Nanobody mutations against a Pseudodesulfovibrio thioredoxin family protein

The site on this thioredoxin family protein from Pseudodesulfovibrio posed a problem of mixed chemistry. An exposed strand offered backbone hydrogen bonds, but glutamates and arginines lay along it and hydrophobic side chains sat close by. A binder had to accommodate all of these within a small area.

Target sequence: MVKNIDPGMFDLELRTQDRPMLVAFLKRNDRYRMQEQALDDVARRYSGRVRCFLFDADFLEAAMKRFMVRGTPTFLLFEQGRETGRIIGETDSDGLDELLHSVLRSEPPAA

Starting design, a 125-residue nanobody: QVQLVESGGGSVQAGGSLRLSCVASGDTSSIIAMGWFRQAPGKEREGVAALITGDGPTYYADSVKGRFTVSLDNAKNTVYLQMNSLKPEDTALYYCAAHSSKEVYKLRPKFFQYWGQGTQVTVSA

All structures and outcomes here were computed rather than measured, so every binding effect is a prediction. Numbering runs sequentially along each chain, not by an antibody scheme.

In the starting design, which served as the first lead, CDR2 lay against the target's Met68, Arg70 and strand residues from Glu83 to Ile88. CDR3 reached the same strand and the helix carrying the target's Glu98 and Leu99, while the binder's framework Asp62 formed a salt bridge with the target's Arg82.

Candidate 1. The bottom line on Gly56Glu with Tyr59Trp, both in CDR2, was poorer predicted binding. The binder's Gly56 had only grazed the target's Met68, whereas Tyr59 had hydrogen-bonded to the target's Glu83 and Arg86 and rested against Glu83 and Thr84. The variant could not be placed reliably, so its contacts were unknown. Losing the tyrosine hydroxyl may have mattered, but so may the new charge at position 56.

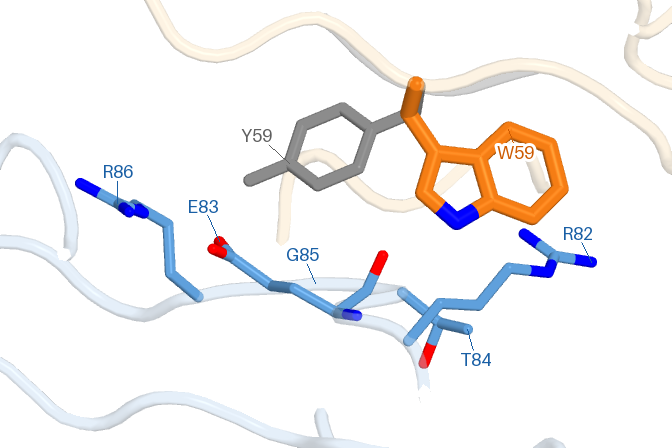
Tyr59Trp near the target's Glu83, Thr84 and Arg86, with the variant laid onto the earlier pose, the old side chain in gray, the new one in orange and target residues in blue. The close-ups each come from a single predicted structure, whose polar contacts are dashed; a bond that most other predictions lack is treated as absent in the text.

Candidate 2. When Lys106His was put into CDR3, predicted affinity rose sharply. The lysine had formed a salt bridge with the target's Glu79 and contacted its Leu99 and Ser102. In a shifted pose, the histidine lay along the target's strand from Glu83 to Arg86, hydrogen-bonding to Glu83 and the Gly85 backbone and pairing main chains with Thr84. The binder's Lys102 also gained contacts with the target's Ile87, Ile88 and Glu90, although Tyr59 and Val104 lost some of theirs. A compact polar ring appeared to suit the strand, with closer backbone pairing repaying the lost salt bridge. This became the current lead.

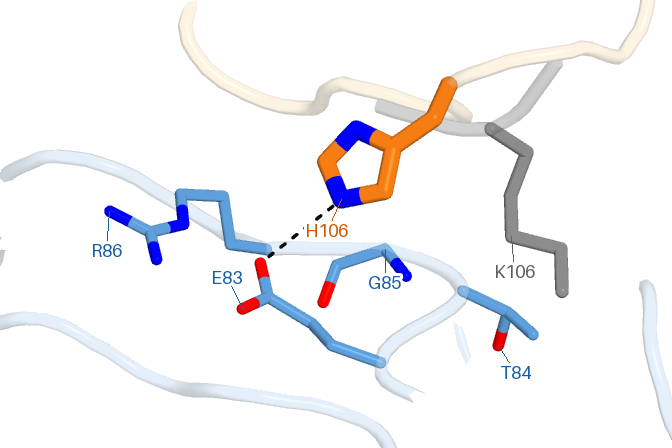
Lys106His beside the target's Glu83, Thr84, Gly85 and Arg86, with the earlier binder superposed on the variant's pose.

Candidate 3. Relative to the current lead, Gly54Leu with Gly56His made the modeled interaction much weaker. These CDR2 glycines had only brushed the target's Arg70 and Met68, respectively. Leu54 found no stable contact, and His56 still only skimmed Met68. The binder's Pro57 lost its packing against the target's Arg86, while Asp55 gained contact with Arg70 and Tyr59 with Arg86. These small exchanges did not explain so large a loss, though the loop may have needed a glycine's flexibility.

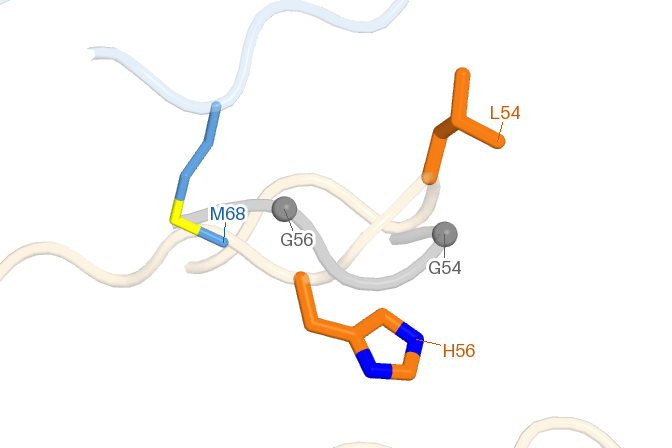
Gly54Leu and Gly56His with the target's Met68.

Candidate 4. Asp55Ser with Gly56Thr, within CDR2, strongly disfavored binding in the prediction. The binder's Asp55 had made marginal contact with the target's Met68 and Arg70, and Gly56 with Met68 alone. No dependable pose emerged for the variant. A branched threonine might have strained a backbone shape open to glycine, but the two mutations could not be separated here.

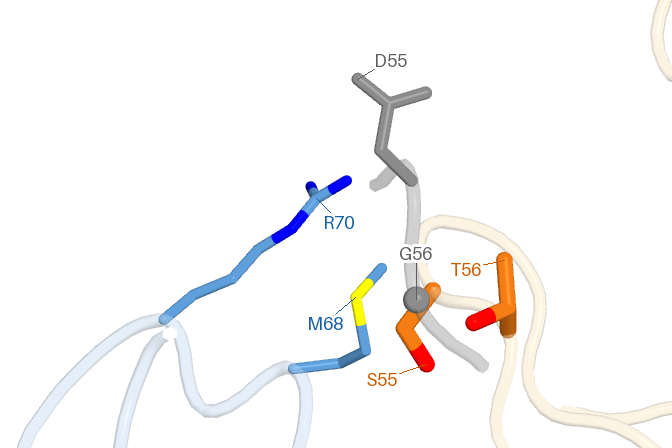
Asp55Ser and Gly56Thr near the target's Met68 and Arg70.

Candidate 5. The Lys102Ser variant showed much poorer predicted binding. This CDR3 lysine had lain against the target's Ile87 and Thr91, paired its main chain with Ile88 and hydrogen-bonded to the Glu90 backbone. With serine, the model found no convincing complex. Serine could in principle have kept the main-chain pairing, so its side chain was perhaps too short to reach the target's loop.

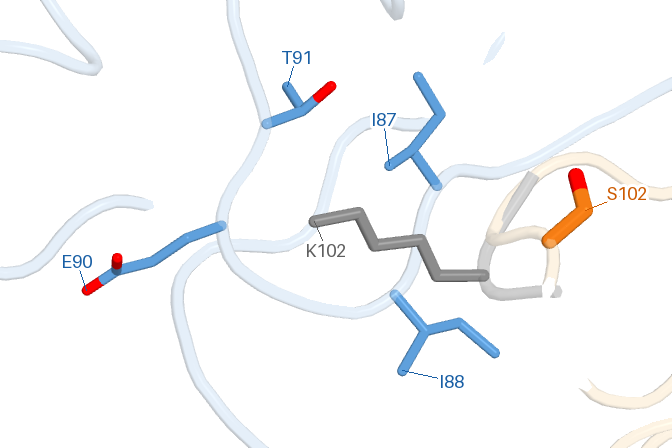
Lys102Ser laid onto the earlier pose, near the target's Ile87, Ile88, Glu90 and Thr91.

Candidate 6. The computed effect of Tyr105Phe with Phe111Tyr was highly unfavorable for binding. In CDR3, Tyr105 had packed against the target's Leu99 and hydrogen-bonded to its backbone, while Phe111 had rested on the target's Ser102. The pair removed a hydroxyl from one ring and added one to the other, and the resulting pose was too uncertain to read. Either change could have upset the fit against the helix.

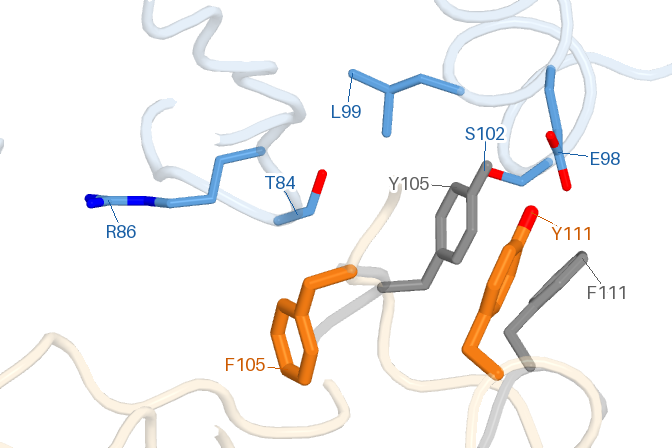
Tyr105Phe and Phe111Tyr with the target's Thr84, Arg86, Glu98, Leu99 and Ser102.

Candidate 7. For Tyr59Gly, the bottom line was far poorer predicted binding. The binder's tyrosine had both hydrogen-bonded to the target's Glu83 and packed against it. Glycine could offer neither a hydroxyl nor a ring, and the variant had no reliable pose. This single mutation showed that the prediction depended on Tyr59, probably through those contacts or its support of CDR2.

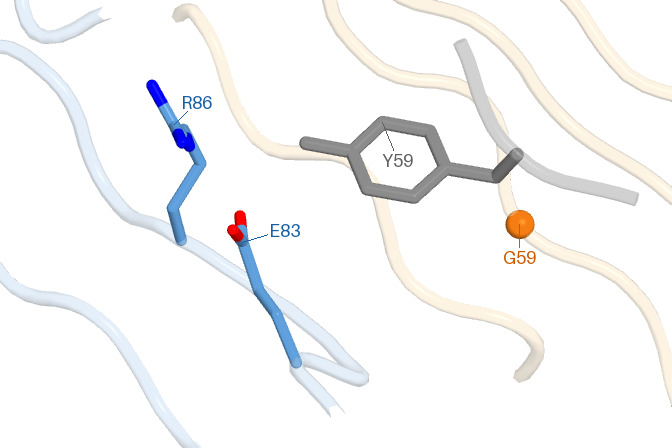
Tyr59Gly near the target's Glu83 and Arg86.

Candidate 8. With Gly56Phe and Tyr59Ala in the binder, predicted affinity fell steeply. A large ring replaced the glycine that had grazed the target's Met68, and a methyl group replaced the tyrosine engaging the target's Glu83. Again, no trustworthy complex was modeled. Given candidate 7, removing the tyrosine could have been enough, which left the effect of Phe56 unknown.

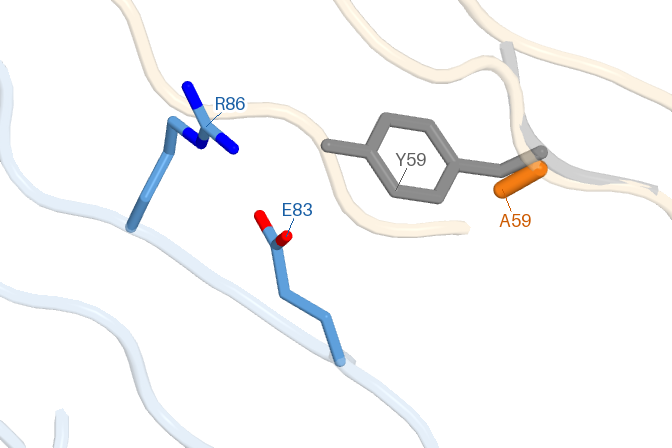
Tyr59Ala laid onto the earlier pose, near the target's Glu83 and Arg86.

Candidate 9. Compared with the current lead, Gly54Ala with Lys102His weakened the predicted interaction. The binder's Ala54 just skimmed the target's Arg70, as glycine had. His102 kept the packing on the target's Ile87 and the main-chain bond with Ile88, but lost the Thr91 contact and the hydrogen bond to the Glu90 backbone. That missing bond was a plausible cause, although the histidine was not tested alone.

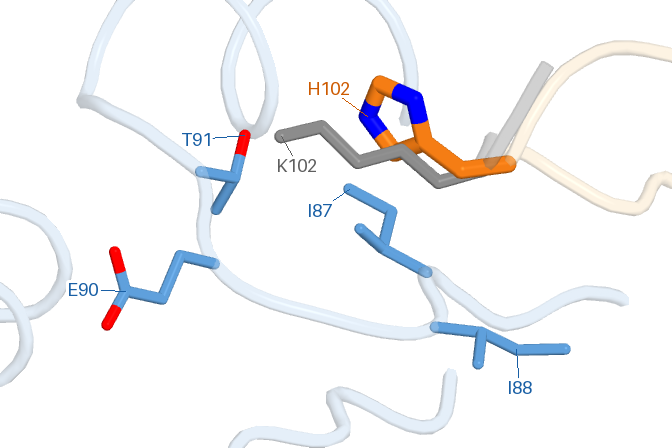
Lys102His with the target's Ile87, Ile88, Glu90 and Thr91.

Candidate 10. Pro57Ala in CDR2 with Glu103Asp in CDR3 was predicted to disfavor binding heavily. The binder's Pro57 had packed against the target's Met68 and Arg86. Its Glu103 had touched the target's Ile87 while sitting near the like-charged Glu98. The variant yielded no credible pose. Alanine gave up proline's rigid ring, and aspartate kept the negative charge with less carbon for packing, so either could have contributed.

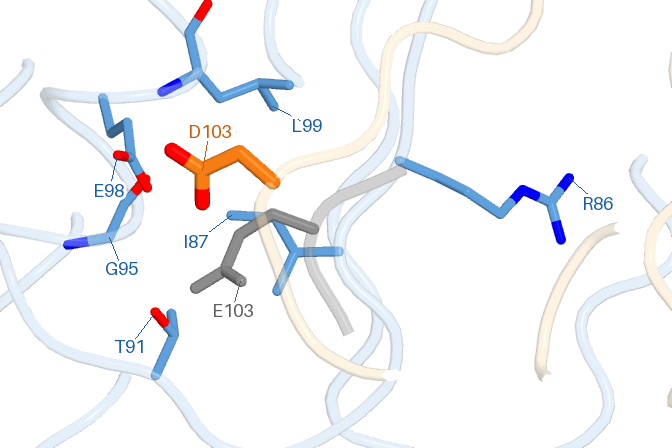
Glu103Asp laid onto the earlier pose, near the target's Ile87, Gly95, Glu98 and Leu99.

Candidate 11. The Pro57Asp variant showed far poorer binding in the model. The binder's proline had nestled against the target's Met68 and Arg86, and with aspartate the complex could not be modeled with confidence. A nearby arginine did not make an acid useful here. The position seemed to need proline's nonpolar ring, its backbone restraint, or both.

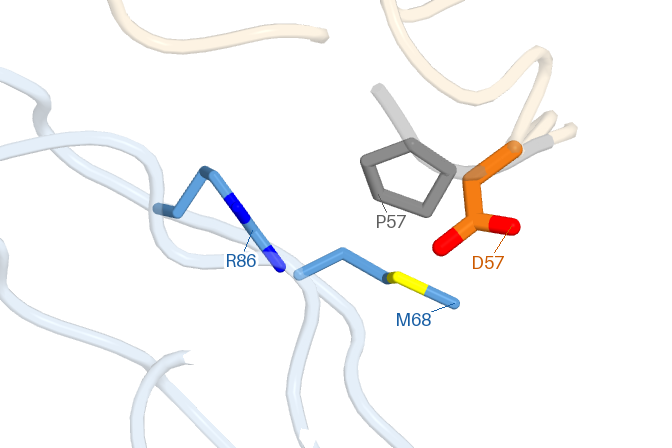
Pro57Asp beside the target's Met68 and Arg86.

Candidate 12. The predicted effect of Lys102Ile was strongly unfavorable. The binder's lysine had combined packing on the target's Ile87 and Thr91 with hydrogen bonds to the Ile88 and Glu90 backbones. Isoleucine offered hydrophobic surface but no side-chain donor, and it gave no dependable pose. Together with serine and histidine, it suggested that this position needed a well-placed donor more than it needed bulk.

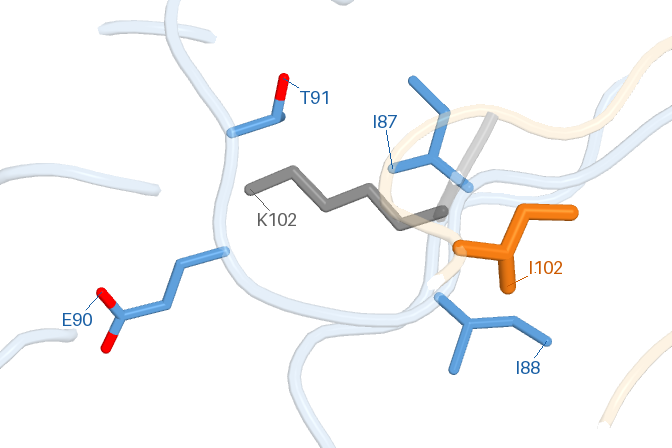
Lys102Ile with the target's Ile87, Ile88, Glu90 and Thr91.

Candidate 13. The bottom line on Lys102Asn with Glu103Ile was improved predicted binding. The binder's Asn102 gave up lysine's packing but kept the main-chain bond with the target's Ile88, and its side chain hydrogen-bonded to the Ile88 and Glu90 backbones. Ile103 kept glutamate's contact with the target's Ile87, added packing on Gly95, Glu98 and Leu99, and removed the negative charge beside Glu98. An amide facing backbone and a hydrocarbon facing a largely nonpolar patch both made chemical sense, though neither could be credited alone. Both were carried into the current lead.

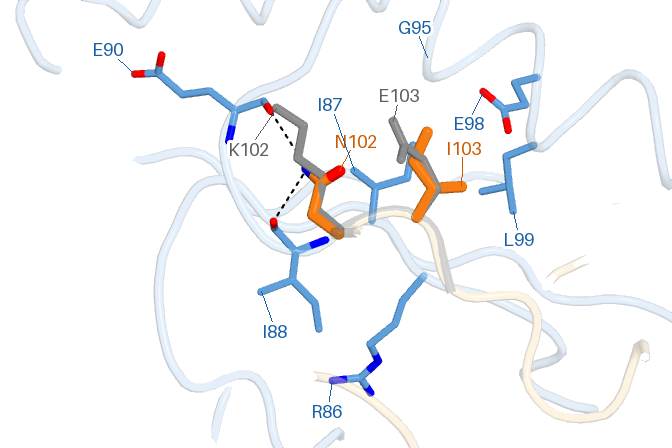
Lys102Asn and Glu103Ile among the target's Ile87, Ile88, Glu90, Gly95, Glu98 and Leu99.

Candidate 14. When Asp55Ser and Tyr105Met went into the binder, predicted affinity rose. In the current lead, Tyr105 had packed on the target's Leu77, Thr84, Leu99 and Val103 and hydrogen-bonded to Glu79. Methionine kept only the Leu77, Thr84 and Leu99 contacts. Ser55 still grazed the target's Met68 but no longer reached Arg70. The contacts did not explain the gain, although a flexible methionine may have fitted between strand and helix more easily than a ring. Both mutations were kept, and serine's acceptance here cast suspicion on Thr56 in candidate 4.

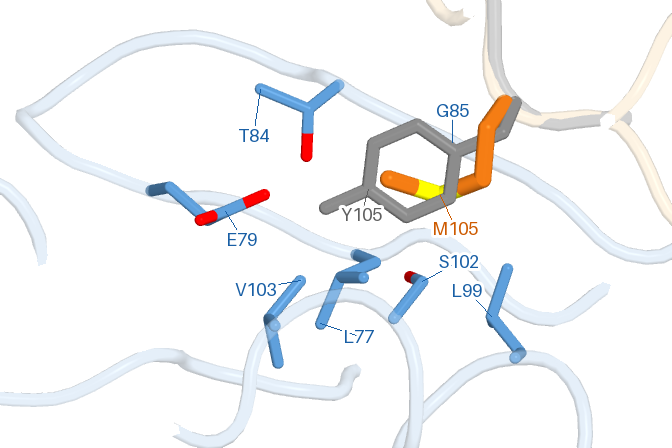
Tyr105Met with the target's Leu77, Glu79, Thr84, Leu99 and Val103.

Candidate 15. Relative to the current lead, Ser55Glu made the predicted interaction neither clearly stronger nor weaker. The binder's serine had only brushed the target's Met68, and glutamate brushed both Met68 and Arg70 without forming a salt bridge. The side chain seemed too peripheral for its charge to matter, and the lead kept serine.

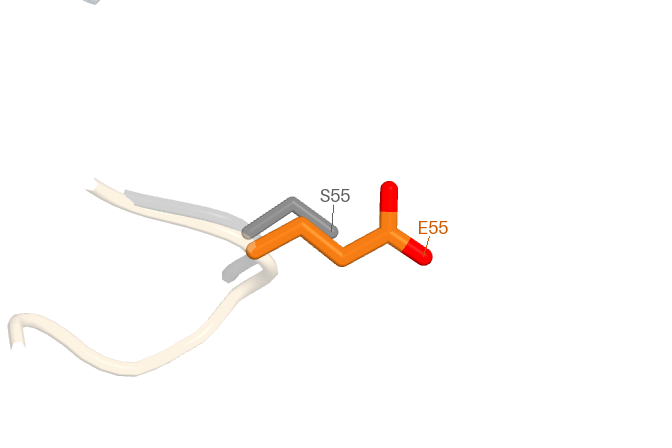
Ser55Glu, with no target residue close enough to be drawn.

Candidate 16. Ser55Ala, within CDR2, had an essentially neutral influence on predicted binding. Alanine made the same faint contact with the target's Met68 as serine had. Elsewhere, the binder's Lys110 came near the target's like-charged Arg105 at no evident net cost. The serine hydroxyl appeared dispensable, but the current lead was unchanged.

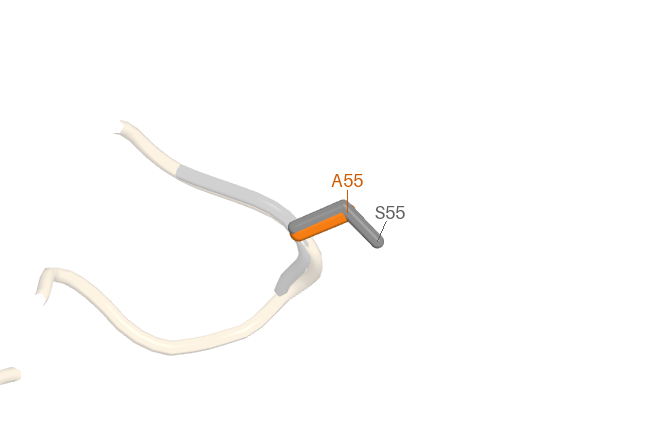
Ser55Ala, shown without target residues because none was near enough.

Candidate 17. The Gly54Ala variant showed about the same predicted binding. The binder's Gly54 had by now formed a backbone hydrogen bond with the target's Arg70, and alanine preserved it, while Ser55 gained a bond to the target's Met68 backbone. Tolerance of the methyl group pointed to His102 as the likelier problem in candidate 9, though the background differed. The mutation was not kept.

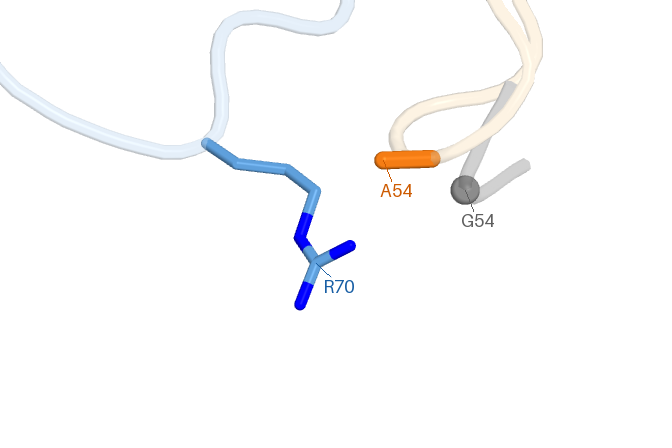
Gly54Ala beside the target's Arg70.

The best design overall was candidate 14, carrying Asp55Ser, Lys102Asn, Glu103Ile, Tyr105Met and Lys106His. Its predicted binding was far better than that of the starting design, and its interface was modeled with confidence.

Final sequence: QVQLVESGGGSVQAGGSLRLSCVASGDTSSIIAMGWFRQAPGKEREGVAALITGSGPTYYADSVKGRFTVSLDNAKNTVYLQMNSLKPEDTALYYCAAHSSNIVMHLRPKFFQYWGQGTQVTVSA

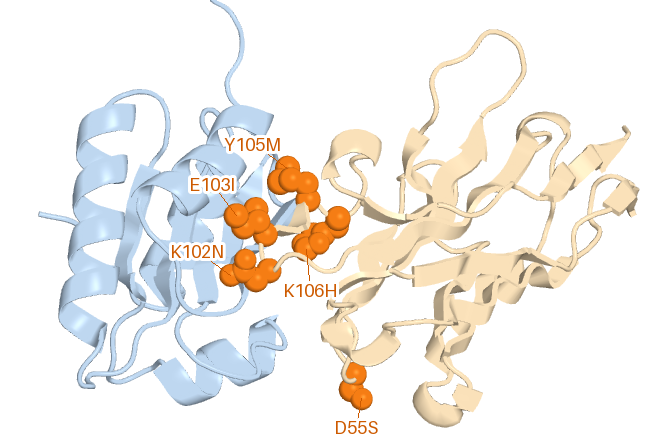
The whole final complex, with the target in pale blue, the binder in pale orange and the side chains that differ from the start as orange spheres.

The predictions favored a CDR3 that paired with the target's exposed strand, with main-chain bonds from the binder's Asn102, Val104 and His106 to the target's Ile88, Arg86 and Thr84, respectively. Histidine at 106, which also engaged the target's Glu83, gave the clearest single gain. Position 102 appeared to need a side-chain donor able to reach the target's backbone, as asparagine and lysine did. Nonpolar side chains at 103 and 105 suited the surface around the target's Leu77, Ile87 and Leu99, although each arrived with a second mutation.

In CDR2, the predictions favored keeping Pro57 against the target's Met68 and Arg86, and Tyr59 against its Glu83. Position 55 accepted serine, alanine or glutamate, and position 54 accepted alanine. They argued against serine or isoleucine at 102, aspartate at 57 and removing the tyrosine at 59. Gly56 looked safest left alone, since every candidate that replaced it fared worse, though it was never mutated by itself.